# Binding a Clostridial pseudaminic acid biosynthesis N-acetyl transferase

Target: MFDIELLIDDIRLSSVEKEDVQIIKDWMQEEMNSKNSELWTDISELDDRFLEYYMSENEFFLKVIKNNKLVGILKGRVEFKKPNDVFIGCFILDCNLRGEGLGSRILLETIKYFEKNFGIYNFYTSIIDGSKEAIKFWTKNSFVLHRISRNFFNIKGKERDMLIFKRLEKSQC

Starting minibinder: SIPDSWELLEEKTYKFKNGSTAVLKIYYDKEDKEYEPRVVLKDVKDEEKALRNAKEIAKPFLKLWEEKR

A model of the two together, with the target as the first chain:
Amino acid sequence: MFDIELLIDDIRLSSVEKEDVQIIKDWMQEEMNSKNSELWTDISELDDRFLEYYMSENEFFLKVIKNNKLVGILKGRVEFKKPNDVFIGCFILDCNLRGEGLGSRILLETIKYFEKNFGIYNFYTSIIDGSKEAIKFWTKNSFVLHRISRNFFNIKGKERDMLIFKRLEKSQC
Amino acid sequence: SIPDSWELLEEKTYKFKNGSTAVLKIYYDKEDKEYEPRVVLKDVKDEEKALRNAKEIAKPFLKLWEEKR
């Protein structure tokens, strides 16, 4: 696992530990029961996703804590190559906290953390083509379409693209 | 469809507990000399959920930038 801890006012992001897995499962169940659940994976898959992250040197899986309560997750990878980059694969906030600004703020402070502590300035995400709300969120945060992995998924003979977005660097004059 | 110049090198099956299956296939494009990952989804009841599950397991294999020769 790639270990991270950062504080954003009253919000703490820290690496998911084995003891957190059940808390995250319970949170995912509550999100599903509220009918607001567009979770990145099924609850039944979480043990495997945790093990994959924990055994990977480059993966990060963060719990988002506000007022001692789990309110979200942030997952991705760091690649130490030329240049170094961060891939943000998943970012989910509690549906009751989804207002303009909080998600963008957490994302921007996470980016600053990587810039300041690791000198990483290249940030990517991926979006399944047709995910309009995801495109709006990432575009709002200065991510732009960078590459298309055409026909990446095949589902019942239909093909779907994976969109790769890259964050525009500031102060590149 | 998969071009004839592509050779299947590796195949990994992820059986999800909701009954859907993701088959990750790693091809080698002999003409361009590049690896080409693809995911086939089977036994899908909920397409968006299956795509999200597949996206999660496929992340290590994504090409983030265009490689030049």
């Amino acid at each position: 696992m790639f270990d991270i801890e950062l504080l954003i006012d009253d919000i703490r992001l820290s690496s998911v530990e084995k003891e957190d897995v059940q808390i995250i499962k319970d949170w995912m169940q509550e999100e599903m029961n509220s009918k607001n659940s567009e979770l990145w994976t099924d609850i039944s898959e979480l043990d495997d996703r945790f093990l994959e992250y924990y055994m990977s040197e480059n993966e990060f899986f963060l719990k988002v804590i506000k007022n001692n309560k789990l309110v979200g997750i942030l997952k991705g990878r760091v690649e130490f190559k030329k240049p170094n980059d961060v891939f943000i694969g998943c970012f989910i906030l509690d549906c009751n906290l989804r207002g303009e600004g909080l998600g963008s703020r957490i994302l921007l402070e996470t980016i600053k953390y990587f810039e300041k502590n690791f000198g990483i300035y290249n940030f990517y995400t991926s979006i399944i083509d047709g995910s309009k709300e995801a495109i709006k969120f990432w575009t709002k945060n200065s991510f732009v379409l960078h590459r298309i992995s055409r026909n990446f998924f095949n589902i019942k003979g239909k093909e779907r693209d994976m969109l790769i977005f890259k964050r525009l660097e500031k102060s590149q004059c | 469809s998969i071009p004839d110049s592509w050779e299947l090198l590796e195949e990994k099956t992820y059986k999800f507990k909701n009954g859907s299956t993701a088959v990750l296939k790693i091809y080698y494009d002999k003409e361009d000399k590049e690896y080409e990952p693809r995911v086939v989804l089977k036994d899908v009841k909920d397409e968006e959920k299956a795509l999200r599950n597949a996206k999660e397991i496929a992340k290590p294999f994504l090409k983030l930038w265009e490689e030049k020769r």

All structures and binding outcomes here were computed rather than measured.

## The strands and the helix face

The first candidate changed binder arginine 38 to leucine, valine 40 to methionine, leucine 51 to tryptophan and lysine 63 to glutamate. Arg38 had hydrogen-bonded to the backbone of target Arg150 and Asn151, while Val40 grazed target Asn154. Leu51 lay against target Phe153 and Ile155, and Lys63 against target Arg147. The set appeared highly detrimental to predicted binding. Trp51 reached more target residues, but the binder shifted, and Leu38 could not replace arginine's hydrogen bonds, a plausible cost.

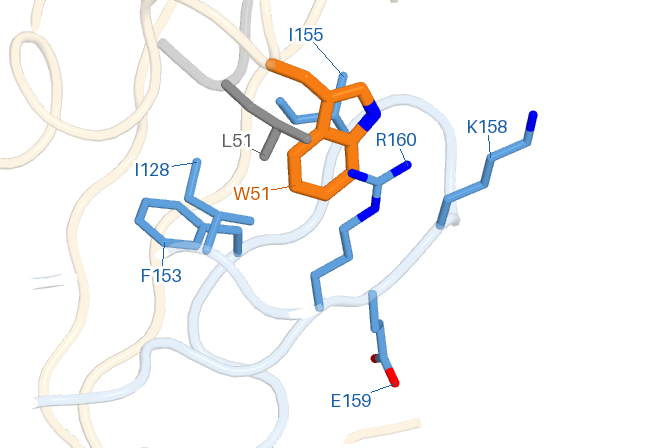
Leucine 51 to tryptophan near target Phe153 and Ile155, with the old side chain gray, the new orange and target residues blue. The close-ups each come from a single predicted structure, whose polar contacts are dashed; only those that persist from model to model count as bonds in the text.

Next came phenylalanine 16 to tryptophan and leucine 64 to isoleucine, where the originals touched target Glu45 and target Phe87 and Tyr124, respectively. Introduced into the incumbent, still the starting design, they produced a large predicted loss. Ile64 missed Tyr124, and Trp16 only brushed Glu45. Neighboring binder Lys17 lost its salt bridge to target Asp48, suggesting a disturbed loop.

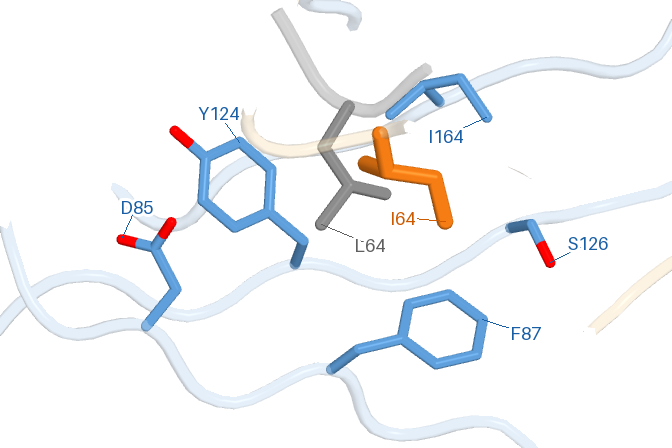
Leucine 64 to isoleucine near target Phe87 and Tyr124.

Arginine 38 to glutamine came with glutamate 47 to phenylalanine, isoleucine 57 to glutamine and lysine 63 to tyrosine. Besides the Arg38 and Lys63 contacts, Glu47 had rested on target Ile155, and Ile57 had grazed target Arg49. These mutations made modelled binding much weaker. No reliable placement emerged to explain why.

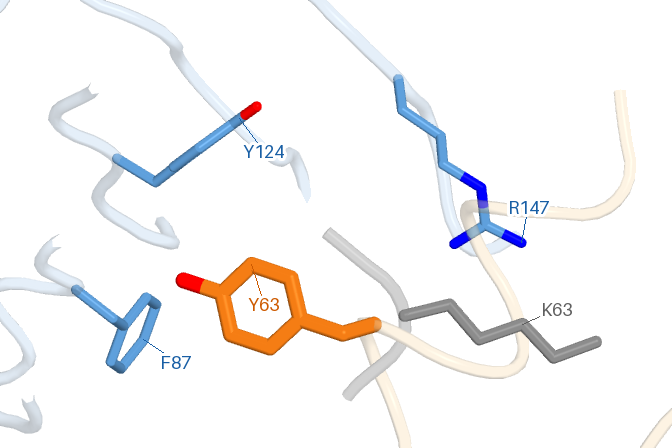
Lysine 63 to tyrosine, overlaid on the incumbent's pose, near target Phe87, Tyr124 and Arg147.

Another candidate paired valine 39 to isoleucine with arginine 52 to histidine. Val39 had formed backbone hydrogen bonds with target Phe152 and Asn154, while Arg52 touched target Leu39 and Trp40. With these adopted, the target was predicted to be held more tightly, and this became the incumbent. Ile39 kept the backbone pairing, and His52 bonded to Trp40's backbone. The compact ring may have suited that loop, though either mutation could have been responsible.

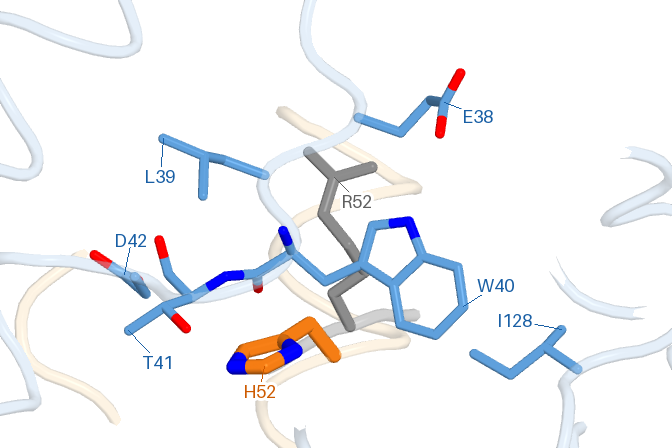
Arginine 52 to histidine near target Leu39, Trp40 and Thr41.

Arginine 38 to histidine was then combined with glutamate 47, alanine 54 and glutamate 66 each to aspartate. Arg38 still engaged the target backbone, Glu47 paired with target Lys158, Ala54 touched target Phe153, and Glu66 sat near target Asp85. Predicted binding went down sharply, leaving no trustworthy pose. Pressing charged Asp54 against an aromatic ring was one possible cause.

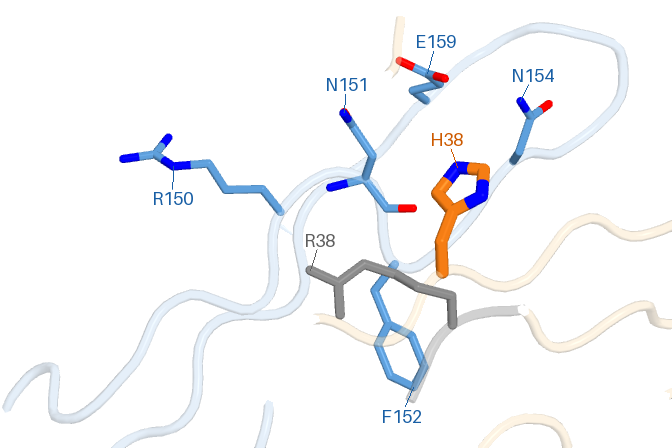
Arginine 38 to histidine near target Arg150, Asn151 and Phe152.

## The first strand and the helix

The next mutations were phenylalanine 16 to leucine, at the contact with target Glu45, and glutamate 48 to methionine, where the acid had grazed target Arg160. The pair appeared strongly detrimental to computed binding. Leu16 still touched Glu45 and Met48 made only glancing contacts, leaving so large a loss unexplained.

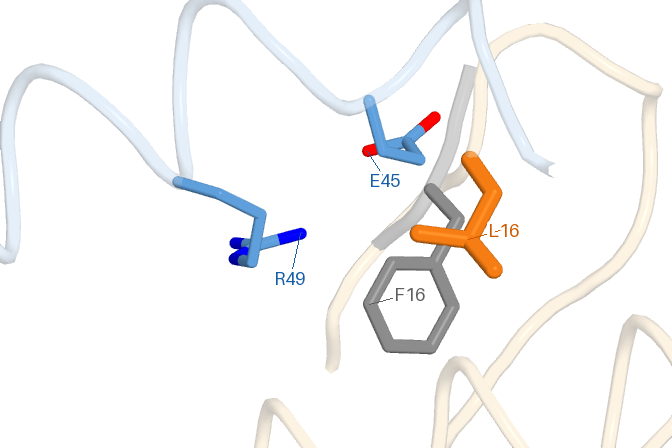
Phenylalanine 16 to leucine near target Glu45 and Arg49.

Phenylalanine 16 to tyrosine accompanied lysine 55 to arginine, alanine 58 to leucine and leucine 62 to isoleucine. Phe16 had touched target Glu45, Lys55 had bonded to the backbone of target Gly89 and Ser126, and Ala58 and Leu62 both met target Phe152. In the incumbent, these produced a steep predicted loss. The pose was uncertain, but larger side chains at 55 and 58 may have crowded a snug surface.

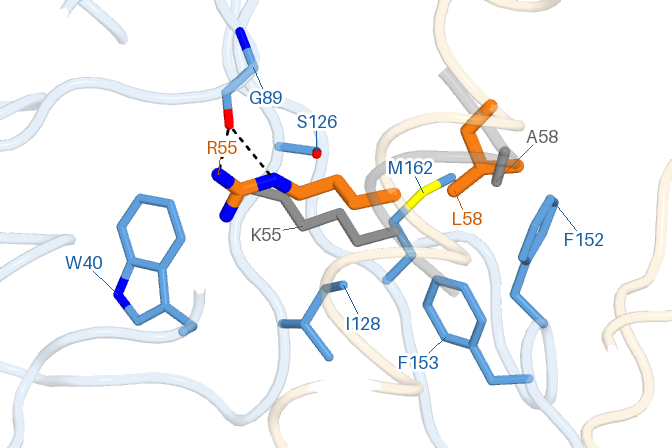
Lysine 55 to arginine and alanine 58 to leucine near target Ser126, Phe152 and Phe153.

Phenylalanine 16 to tryptophan returned with glutamate 56 to aspartate, proline 60 to serine and glutamate 66 to aspartate. The originals lay, respectively, by target Glu45, Arg49 and Lys75, Arg77, and Asp85. The combination made predicted binding weaker. Trp16 kept its contact and Asp56 its salt bridge to Lys75, but Ser60 and Asp66 had no stable partner. Losing proline's packing may have contributed.

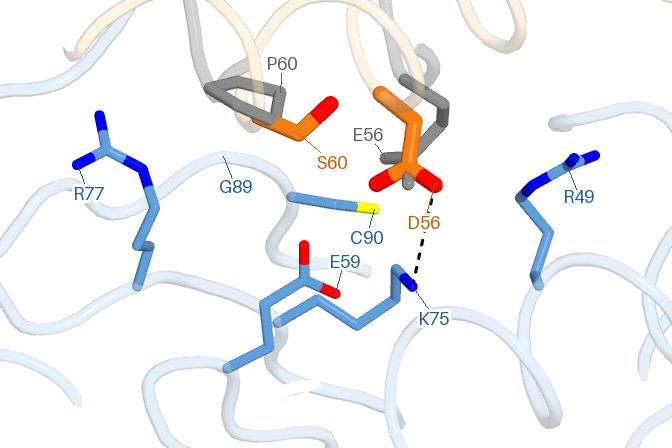
Glutamate 56 to aspartate and proline 60 to serine near target Arg49, Lys75 and Arg77.

Arginine 38 to glutamine was retried with lysine 63 to phenylalanine. Arg38 had bonded to target Arg150 and Asn151, and Lys63 now formed a salt bridge with target Asp85. Were these adopted, the target would be held more weakly, the prediction indicated. Gln38 bonded only to Asn151, while Phe63 touched target Phe87 and Tyr124 but could not pair with Asp85. Both polar losses probably mattered.

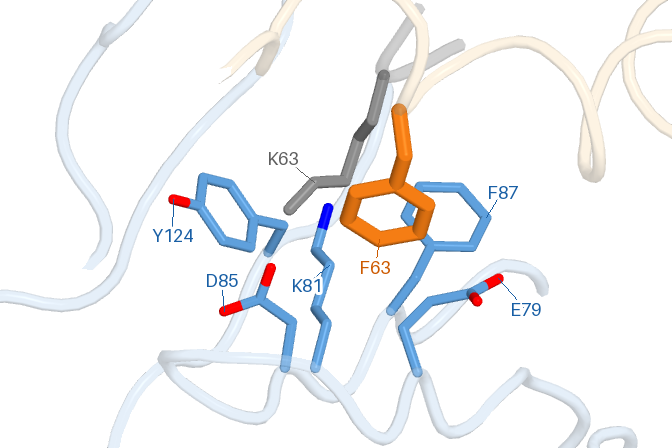
Lysine 63 to phenylalanine near target Asp85, Phe87 and Tyr124.

## The middle of the helix

Asparagine 53 to glutamine was paired with lysine 59 to glutamate. Asn53 had hydrogen-bonded to target Asp42, and Lys59 had sat near positively charged target Lys75 and Arg77. Predicted binding went up, and both mutations were carried forward. Gln53 only skimmed the target, whereas Glu59 made hydrogen bonds with target Arg77 and Ser126. Relief of charge repulsion was a likely explanation, although it was not tested alone.

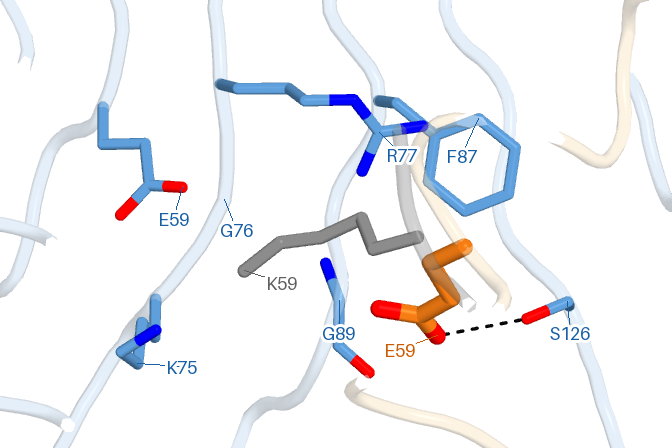
Lysine 59 to glutamate near target Lys75, Arg77 and Ser126.

The following candidate changed proline 37 to isoleucine, glutamate 56 to aspartate, isoleucine 57 to arginine and tryptophan 65 to leucine. Pro37 had touched target Phe152, Glu56 target Trp40, Arg49 and Lys75, and Trp65 target Arg147 and Ile164. Ile57 had no lasting contact. The set appeared beneficial to predicted binding and became the incumbent. Ile37 stayed on Phe152, and Leu65 made a backbone hydrogen bond to Arg147. Asp56 paired with Arg49 and Arg57 with target Glu52, possibly a useful match of charges. Asp56 had also featured in a losing candidate, so its own value stayed unclear.

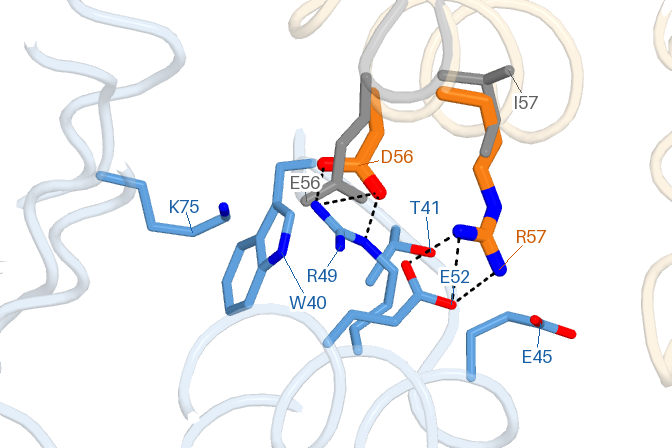
Glutamate 56 to aspartate and isoleucine 57 to arginine near target Arg49 and Glu52.

Two reversions, isoleucine 39 to valine and arginine 57 to isoleucine, joined alanine 58 to serine and glutamate 59 to phenylalanine. Ile39 and Ala58 had touched target Phe152, Arg57 target Glu52, and Glu59 target Gly89. Introduced into the incumbent, they produced a loss in modelled binding. Val39 and Ser58 kept their contacts, and Phe59 spread onto target Arg77 and Phe87. That packing perhaps failed to offset the lost Glu52 salt bridge.

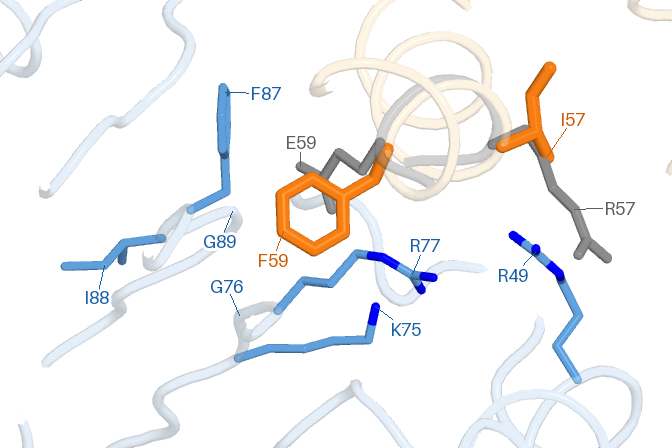
Glutamate 59 to phenylalanine and arginine 57 to isoleucine near target Arg49, Arg77 and Phe87.

Then came lysine 49 to histidine, histidine 52 to tryptophan, arginine 57 to tyrosine and proline 60 to glutamine. The originals had engaged target Asp42, Glu38, Glu52 and Arg77, respectively. These mutations made predicted binding far weaker. His49 retained a hydrogen bond but no salt bridge, Trp52 lost Glu38, Tyr57 found no steady partner, and Gln60 barely reached the target. Stripping polar partners from this acidic surface was probably costly.

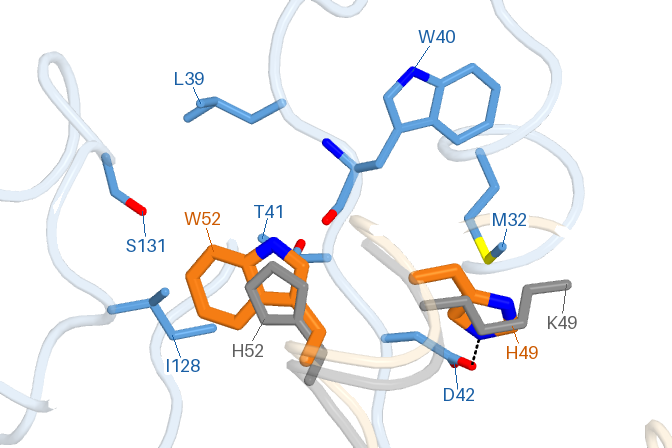
Histidine 52 to tryptophan and lysine 49 to histidine near target Trp40, Asp42 and Ile128.

## The edges of the interface

Leucine 41 to valine and glutamate 47 to aspartate shortened two residues resting on target Ile155. With them, the target was expected to be held about equally tightly, and the incumbent stayed. Val41 preserved the backbone bond to target Asn154, and Asp47 added a salt bridge to target Lys156. Backbone pairing depends little on side-chain length, which may explain the tolerance.

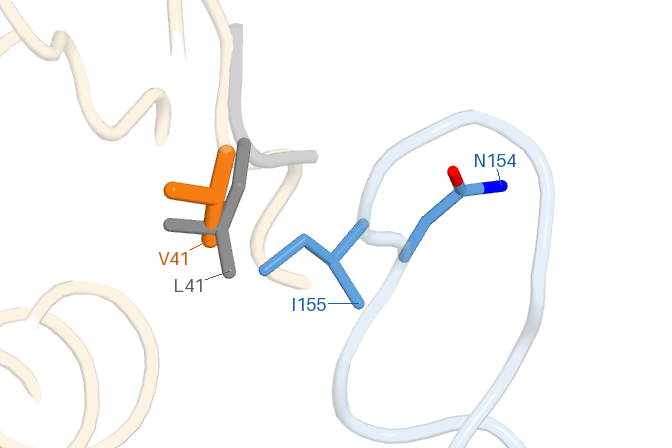
Leucine 41 to valine near target Asn154 and Ile155.

Phenylalanine 16 to valine, beside target Glu45, came with glutamate 67 to leucine, where the acid had brushed target Lys81. Computed binding went down. Leu67 made no steady contact, Val16 left Glu45, and binder Lys17 lost its backbone bond there. Phenylalanine may have helped position that loop.

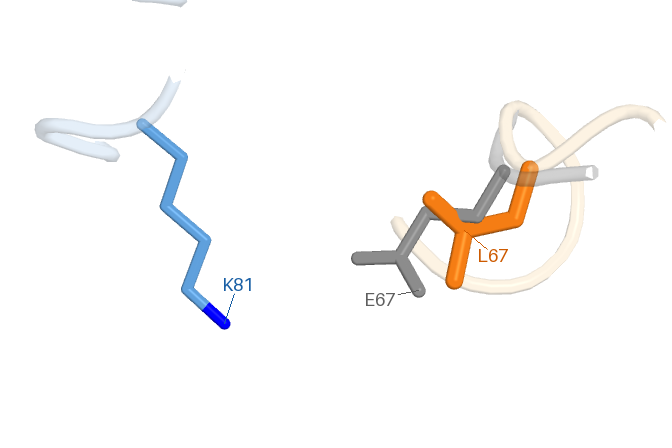
Glutamate 67 to leucine near target Lys81.

Lysine 17 to arginine and arginine 57 to lysine swapped the partners of target Asp48 and Glu52, respectively. The exchange appeared inconsequential for predicted binding and was not kept. Both salt bridges survived, suggesting that charge mattered more than shape.

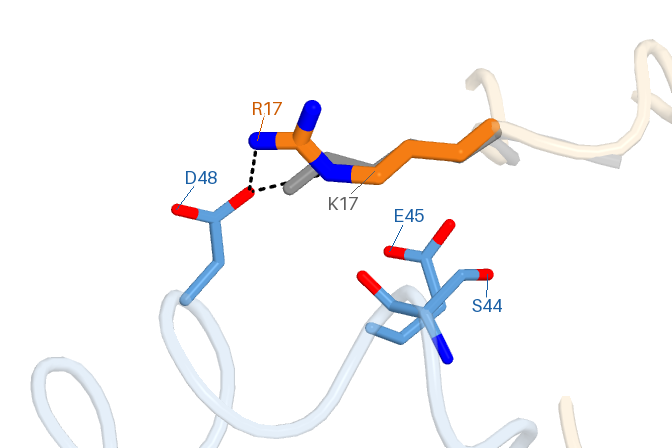
Lysine 17 to arginine near target Ser44, Glu45 and Asp48.

## What the target wants

The best design carried Ile37, Ile39, His52, Gln53, Asp56, Arg57, Glu59 and Leu65, and was predicted to bind far better than the start.

Final design: SIPDSWELLEEKTYKFKNGSTAVLKIYYDKEDKEYEIRIVLKDVKDEEKALHQAKDRAEPFLKLLEEKR

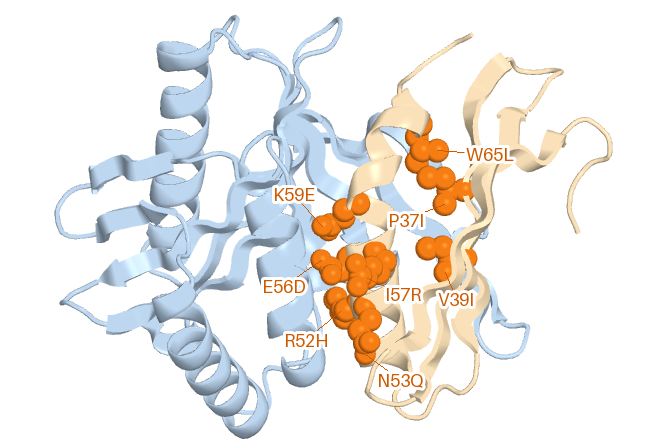
The final complex, with the target pale blue, the binder pale orange and side chains differing from the start as orange spheres.

The predictions favored a binder strand pairing through positions 39 and 41 with target Phe152 and Asn154, with Arg38 bonding to the adjacent target backbone. Nonpolar binder residues 37, 39, 51, 54, 58 and 62 covered target Phe152, Phe153 and Ile155, with small alanines at 54 and 58. Binder Lys55 reached the backbone of target Gly89 and Ser126, and His52 sat against target Glu38 and Trp40.

Around this core, the predictions favored complementary charge: positive binder residues at 17, 49, 57 and 63 for target Asp48, Asp42, Glu52 and Asp85, and acids at 56 and 59 near target Arg49, Lys75 and Arg77.

They disfavored trading polar partners for aromatic bulk, and every candidate replacing binder Phe16, Arg38, Pro60 or Lys63 fared worse. Because mutations always came in groups, these preferences remained inferences.